# A helical minibinder against a DUF2147 protein

The target was a DUF2147 domain-containing protein from Sphingobacteriaceae. Its binding site spanned strands and loops, with aromatic side chains lying among basic ones.

Target sequence: MGIKNHFMSQFLRFCICLLCCTQSFVAFSFQSEDDILGTWVSEKKNVVINVYKDKGEFRAKILWFNDRDDPSQPRATRKDIHNPDESLRDRLIIGMDVLEGLTFNPKSHRWEKGKIYDPRHGKYWSSVVYFNKKNQMEVKGYWKFEFLSQTLAFDRYKK

Starting binder: NNLSLAELQREVLARLEPKVKEKAGSEKEREEVYEEAAEMIKFMLKDGYTVDEAVEKLKNMMS

Here is the predicted structure of the unmutated complex.
């Protein structure tokens, strides 16, 4: 008579313990998609971006860039003059979005289907973002073929 | 440098065919890759790359 109740009580306690462990794994996985949030500096230290989340997508804006490429257009006042959309050409490059539309894919552990904008040429590239073997945030840009691509590695900005 | 797109496609074919064949599985896909690579070289020449430098950069992009 008491044996059945004893086994069911122990079994139920065991199942509750397993459920608590599995919930911890779910919470950890959810935080993993937010790993790219924050401020990042390029490995060559020529651009700083801030990655943020907006309406379920990840985006990045330029906070700083090395302006030695064109001293006649200093960083503080440089405008997006090559943008294919004429209505955007008066915007400052500082504060504009350069990455947009990224969505996390937990199977590949990549942020995919994004676009990266190159203001030097007024050109959009397809973009994916992932962590490389050095644990840097790597931004890959390509046109049609992902295997024909350029990459930028970023380190987390440390104050 | 004002090389035509056709001239750039010939440079891509002459110098990158083994790498392109490694990455692109069909003849149609390879032709599309050659065309895109030629456009990328034209893009790099505007930035002051020589043809040799642009071809080498493309090889690294396909690694």
């Amino acid at each position: 008579m008491g044996i059945k109740n004893h086994f069911m009580s122990q079994f139920l306690r065991f199942c509750i313990c397993l459920l608590c462990c599995t919930q911890s794994f779910v919470a950890f996985s959810f935080q993993s998609e937010d790993d790219i949030l924050g401020t990042w500096v390029s490995e060559k230290k020529n651009v700083v971006i801030n990655v943020y989340k907006d309406k379920g997508e990840f985006r990045a804006k330029i906070l700083w860039f090395n302006d030695r490429d064109d001293p006649s257009q200093p960083r503080a006042t440089r405008k997006d003059i090559h943008n294919p959309d004429e209505s955007l050409r008066d915007r400052l490059i500082i504060g504009m979005d350069v990455l947009e539309g990224l969505t996390f894919n937990p199977k590949s552990h990549r942020w995919e289907k994004g676009k990266i904008y190159d203001p030097r040429h007024g050109k959009y590239w397809s973009s994916v973002v992932y962590f490389n073997k050095k644990n840097q945030m790597e931004v890959k840009g390509y046109w049609k073929f992902e295997f024909l691509s350029q990459t930028l590695a970023f380190d987390r900005y440390k104050k | 440098n004002n090389l035509s797109l056709a001239e750039l496609q010939r440079e891509v074919l002459a110098r990158l065919e083994p790498k392109v064949k490694e990455k692109a599985g069909s003849e149609k896909e390879r032709e599309e890759v050659y065309e895109e690579a030629a456009e990328m070289i034209k893009f790099m020449l505007k930035d002051g790359y020589t043809v040799d430098e642009a071809v080498e950069k493309l090889k690294n992009m396909m690694s």

Structures and outcomes alike were computed, with binding inferred from modelled complexes and never measured. Below, residues numbered above 100 are the target's and all others are the binder's.

The binder's helix 2 ran from the loop residues Phe145 and Phe147, across Trp125, Trp143 and Leu148 in the strands, to Arg120 and His121. Helices 1 and 3 added flanking contacts. Each variant was built on, and compared with, the best design so far, called the incumbent.

## Helix 2 and the aromatic patch

The mutation p.Glu36Met, in helix 2, sent computed binding sharply down. Glu36 had rested against Trp143, Lys144, Phe145 and Leu148 and hydrogen-bonded to the Lys144 backbone. Methionine may have kept the bulk without the compensating bond, though no reliable complex emerged to check this.

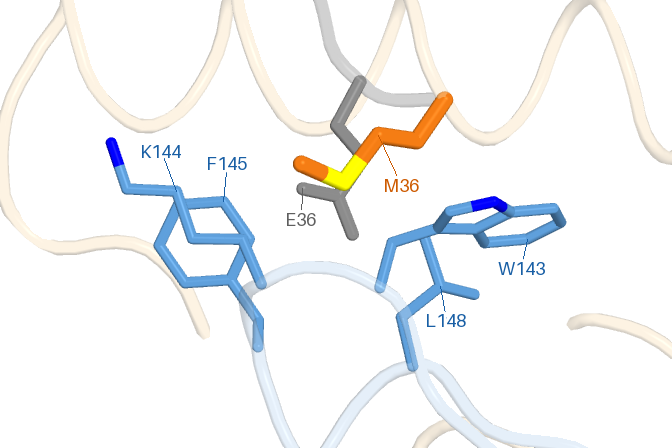
Binder p.Glu36Met near Trp143, Lys144, Phe145 and Leu148, with the old side chain gray, the new one orange and target residues blue. These views use one predicted model apiece and draw its polar contacts as dashes; the description keeps to bonds found in a majority of the models.

With p.Met40Leu, one turn further along, predicted binding improved, giving a new incumbent. Leucine kept methionine's contacts with Trp125, Trp143 and Leu148 and also reached Gln150, while binder Lys57 gained a hydrogen bond to Gln150. The less flexible side chain plausibly fitted this hydrophobic patch more snugly.

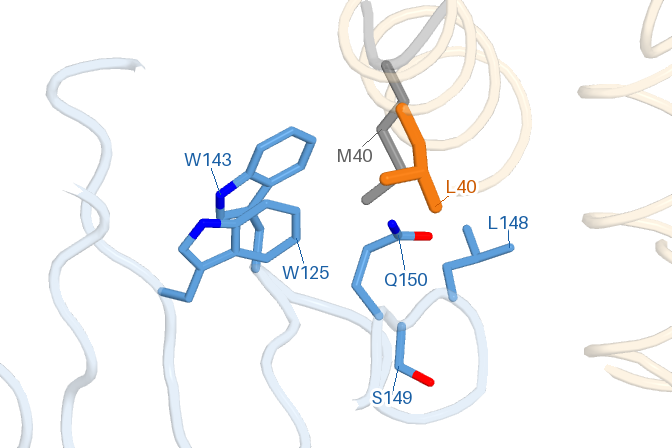
Binder p.Met40Leu with target Trp125, Trp143, Leu148, Ser149 and Gln150.

Together, p.Glu29Met, p.Glu36Ala and p.Ala37Ile in helix 2 brought a predicted gain and were kept. Position 29 extended its reach from Phe145 to Phe147, and position 37 stayed against Leu148. Ala36 gave up glutamate's hydrogen bonds but still touched Lys144 and Phe145, and both its backbone and binder Glu39 now bonded to Trp143. Shedding charge beside the rings may have helped, but no single mutation could be credited.

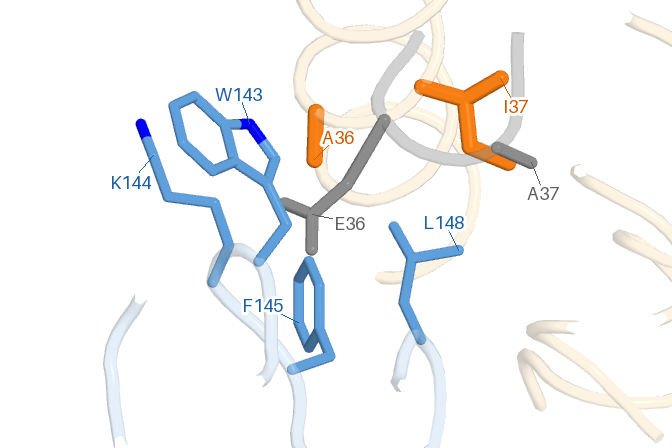
Binder p.Glu36Ala and p.Ala37Ile beside target Trp143, Lys144, Phe145 and Leu148.

The helix 2 variant p.Leu45Lys was predicted to bind better and became the incumbent. Neither side chain made lasting contact with the target, and the Ala36 backbone bond disappeared, so the contacts did not explain the gain.

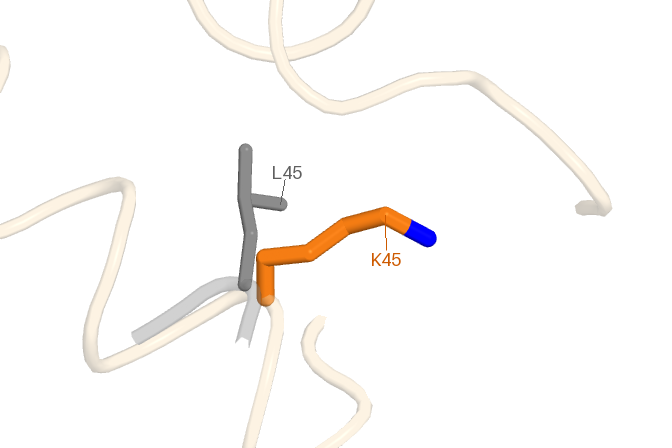
Binder p.Leu45Lys, with no target residue near enough to draw.

Combining p.Ala36Val and p.Leu40Ile in helix 2 with p.Glu53Asp in helix 3 caused a large predicted loss. Val36 added Trp143 and Leu148 but left Lys144, Ile40 kept leucine's partners, and position 53 stayed off the interface. Binder Glu39 lost its bond to Trp143 and a salt bridge to Lys144. Valine and isoleucine branch close to the backbone, which may have strained the helix's fit.

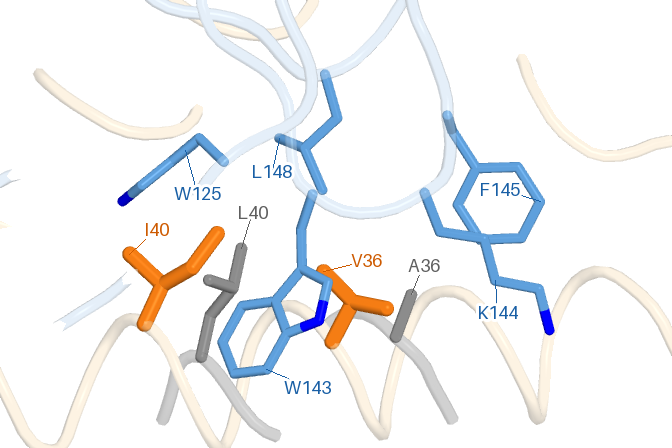
Binder p.Ala36Val and p.Leu40Ile with target Trp125, Trp143, Lys144, Phe145 and Leu148.

The helix 2 pair p.Val33Phe and p.Ile37Trp was expected to be a much weaker binder. Val33 had sat against Phe145 and Phe147, and Ile37 against Leu148. The variant could not be placed with confidence, perhaps because the rings overfilled that space.

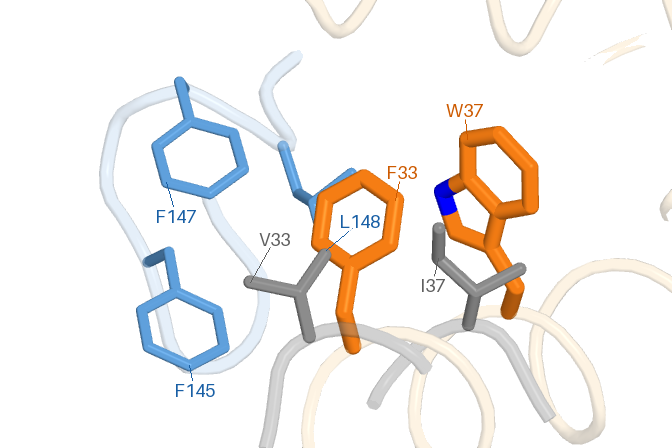
Binder p.Val33Phe and p.Ile37Trp near target Phe145, Phe147 and Leu148.

## Polar contacts and helix 3

Computed binding went down with p.Glu39Tyr and p.Asp47Ile in helix 2 plus p.Lys57Glu in helix 3. Tyr39 touched Trp143 without glutamate's hydrogen bond or its Lys144 salt bridge, and Ile47 merely leaned on His121, where aspartate had bonded. Glu57 preserved the bond to Gln150, so removing acids from beside basic target residues seemed the likelier cause.

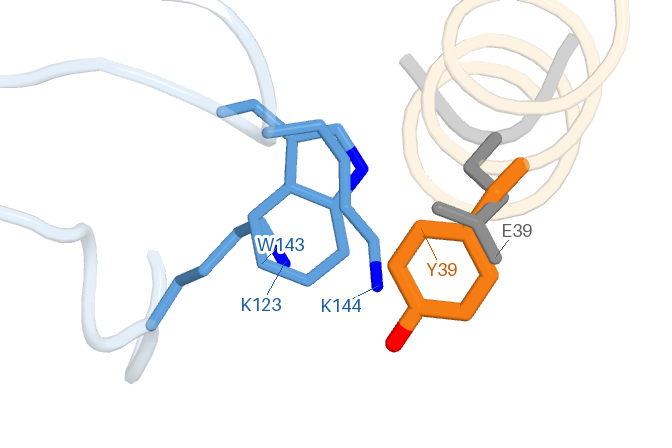
Binder p.Glu39Tyr with target Lys123, Trp143 and Lys144.

Restoring methionine through p.Leu40Met, alongside p.Leu58Tyr and p.Met61Phe in helix 3, greatly reduced predicted binding. Leu58 had only grazed Leu148, whereas Met61 had contacted Trp125, Leu148, Ser149 and Gln150 and made a backbone hydrogen bond with Ser149. No dependable complex resulted. Since Met40 had been accommodated in the starting design, crowding by the new rings was a plausible explanation.

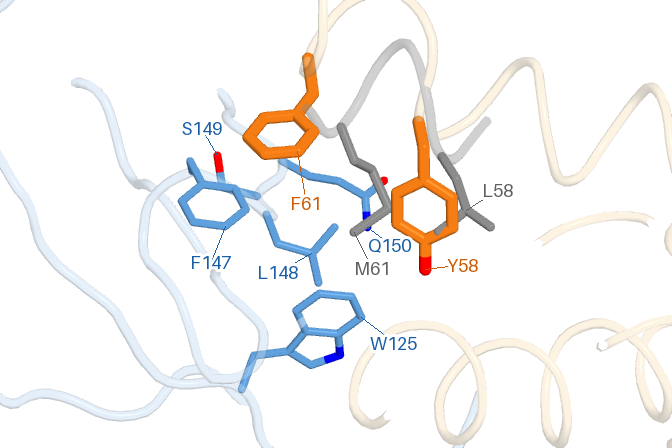
Binder p.Met61Phe and p.Leu58Tyr, laid onto the earlier design's pose, with target Trp125, Phe147, Leu148, Ser149 and Gln150.

## Along the face of helix 2

On its own, p.Val33Met was predicted to bind far worse. Methionine touched Phe145 and Phe147 just as valine had, leaving the loss unexplained by contacts.

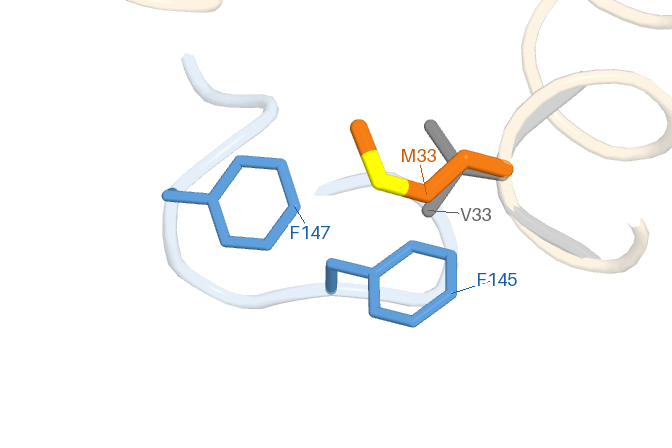
Binder p.Val33Met against target Phe145 and Phe147.

Pairing p.Val33Leu with p.Phe43Met raised computed binding, and both were carried forward. Leu33 retained both phenylalanine contacts, while Met43 added His121 to its predecessor's Lys123 and Trp143. Binder Ile37 drew back from Leu148. Leucine's shape or methionine's flexible reach might have been responsible, but neither was tested alone.

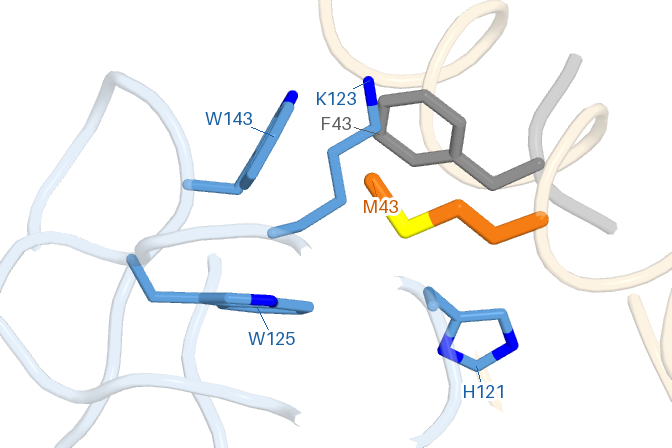
Binder p.Phe43Met among target His121, Lys123, Trp125 and Trp143.

A large predicted loss followed p.Ala36Pro and p.Asp47Ser, made with p.Met62Val in helix 3. Ala36 had adjoined Lys144 and Phe145, Asp47 had engaged Arg120 and His121, and Met62 had touched Leu148. The new binding mode was uncertain, but proline tends to break helices and serine cannot form aspartate's salt bridge.

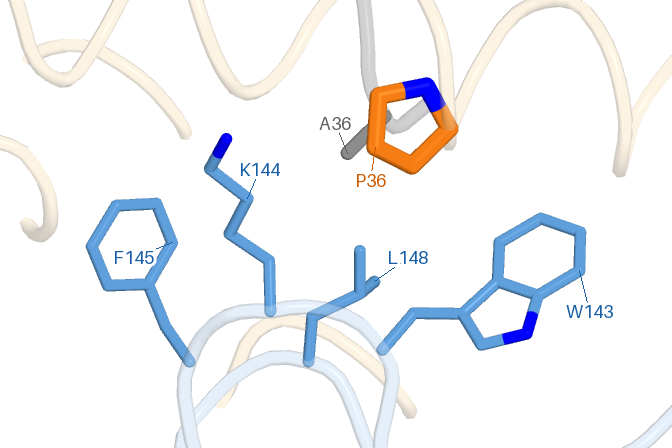
Binder p.Ala36Pro near target Trp143, Lys144, Phe145 and Leu148.

The variant carrying p.Leu33Phe, p.Leu40Gln and p.Met43Ile was expected to bind much more weakly and yielded no trustworthy complex. The original residues had covered the two phenylalanines, the tryptophan patch and the His121 end, respectively. A polar amide in the hydrophobic patch was one possible cause, and altered shapes on either side were another.

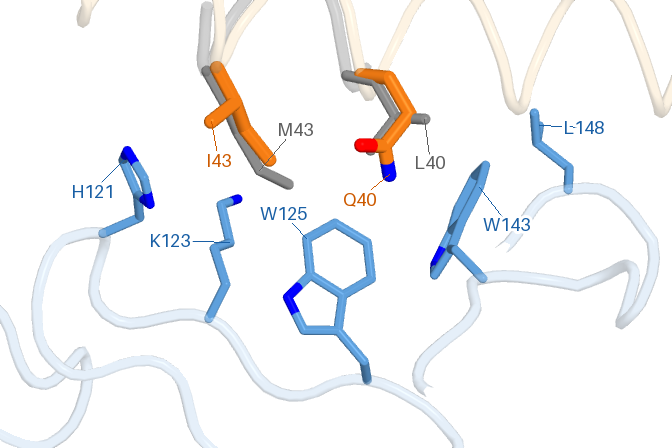
Binder p.Met43Ile and p.Leu40Gln with target His121, Lys123, Trp125, Trp143 and Leu148.

Predicted binding fell steeply with p.Glu39Ala alone. Alanine still touched Trp143 but could not accept a hydrogen bond from it as glutamate had. This suggested that the bond, or the negative charge near Lys144, mattered more than simple contact.

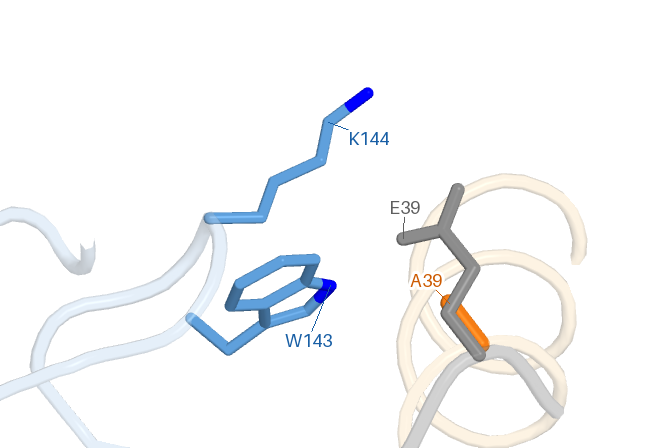
Binder p.Glu39Ala beside target Trp143 and Lys144.

## The flanks and the hydrophobic surface

Introducing p.Lys23Tyr in helix 1 with p.Glu32Lys and p.Met43Asn in helix 2 reduced predicted binding. Position 23 stayed on Phe147, but position 32 nearly left Phe145, and Asn43 kept only His121, losing Lys123 and Trp143. Asparagine was probably too short and polar to span them, and Lys32 may have been repelled by Lys144.

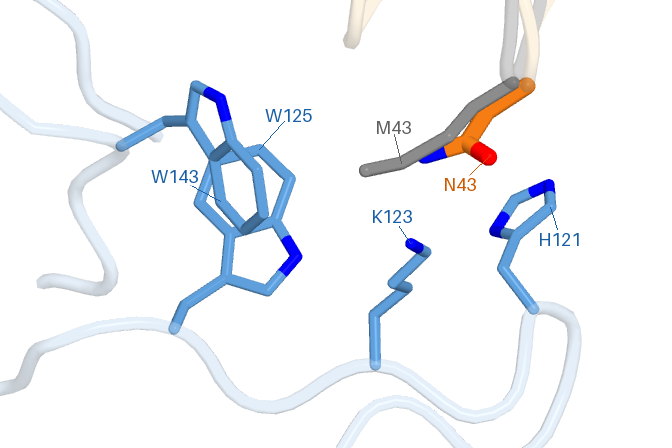
Binder p.Met43Asn with target His121, Lys123, Trp125 and Trp143.

The mutations p.Lys23Arg, p.Glu32Ile and p.Lys57Leu, one per helix, produced a predicted loss. Arg23 and Ile32 maintained the contacts with Phe147 and Phe145, although binder Met62 replaced Met29 against Phe147. Leu57 could not make lysine's hydrogen bond to Gln150, which may have contributed.

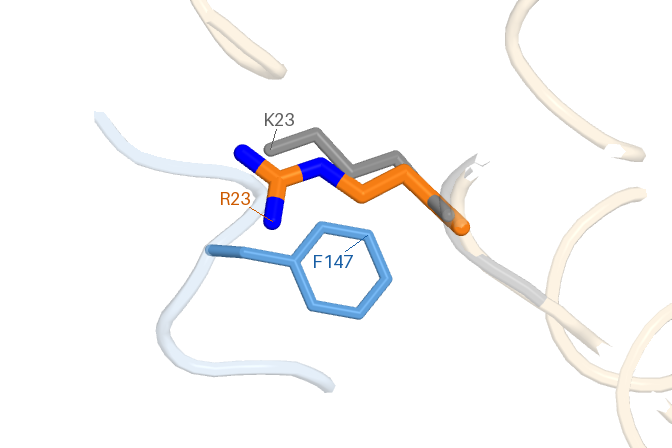
Binder p.Lys23Arg next to target Phe147.

Computed binding dropped heavily with p.Glu32Pro and p.Leu40Phe in helix 2 and p.Lys57Tyr in helix 3. Pro32 hardly reached Phe145, Phe40 kept the tryptophans but lost Leu148, and Tyr57 exchanged the Gln150 bond for contact with Trp125. Binder Glu39 and Asp47 also lost their hydrogen bonds, suggesting that the proline or the added bulk had shifted helix 2.

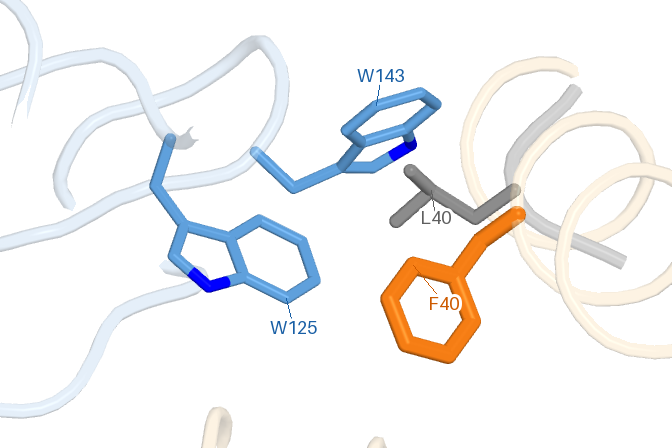
Binder p.Leu40Phe with target Trp125 and Trp143, the old binder laid onto the new pose.

The single helix 2 mutation p.Leu33Lys gave a far weaker predicted binder. Lysine still lay against Phe145 and Phe147, but binder Met29 lost both, and Met43 lost His121. Like methionine here, a long unbranched chain apparently fitted poorly, and its charge may have added to the cost.

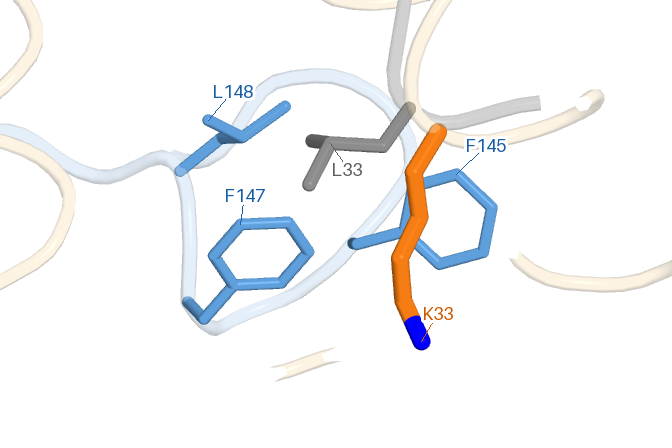
Binder p.Leu33Lys with target Phe145, Phe147 and Leu148.

With p.Ile37Val in helix 2 and p.Met61Lys in helix 3, predicted binding was greatly reduced and the binder's placement was unresolved. Ile37 had only brushed Leu148, so putting a charge where Met61 had covered Trp125 and Leu148 was the more likely cause.

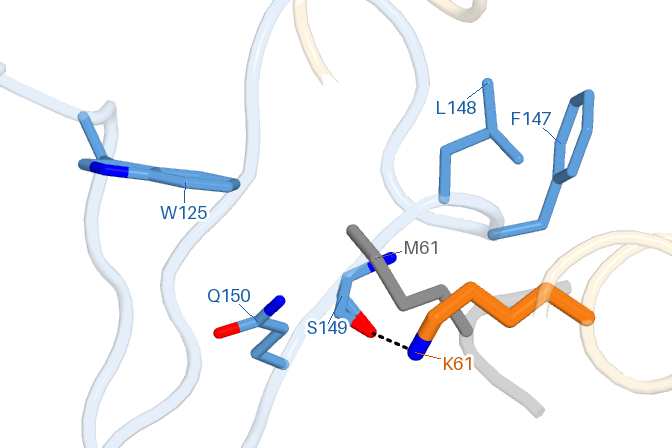
Binder p.Met61Lys near target Trp125, Phe147, Leu148, Ser149 and Gln150.

## The resulting interface

The best design overall carried p.Glu29Met, p.Val33Leu, p.Glu36Ala, p.Ala37Ile, p.Met40Leu, p.Phe43Met and p.Leu45Lys. It was predicted to bind far better than the starting design, through a confidently modelled interface.

Final binder: NNLSLAELQREVLARLEPKVKEKAGSEKMREELYEAIAELIKMMKKDGYTVDEAVEKLKNMMS

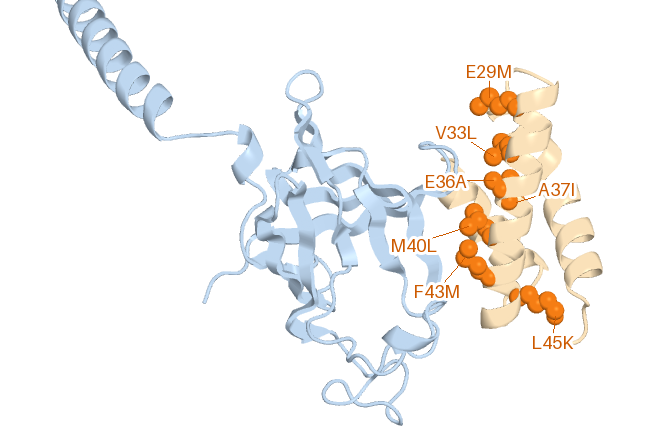
The whole final complex, with the target pale blue, the binder pale orange and side chains that differ from the start as orange spheres.

The predictions favored a helix presenting moderately sized nonpolar side chains to the target's rings: Met29 and Leu33 against Phe145 and Phe147, little Ala36 beside Lys144, Leu40 on Trp125, Trp143 and Leu148, and Met43 reaching toward His121. From helix 3, Met61 extended that cover. Around these, the predictions favored polar partners, most clearly Glu39 for Trp143 and, more tentatively, Asp47 for Arg120 and His121 and a hydrogen-bonding residue at 57 for Gln150.

They disfavored methionine or lysine at binder position 33, methionine at 36 and alanine at 39. On the weaker evidence of combined mutations, they also argued against proline within helix 2, bulky rings at 33, 37, 40, 58 or 61, and polar or charged side chains at 40, 43 or 61.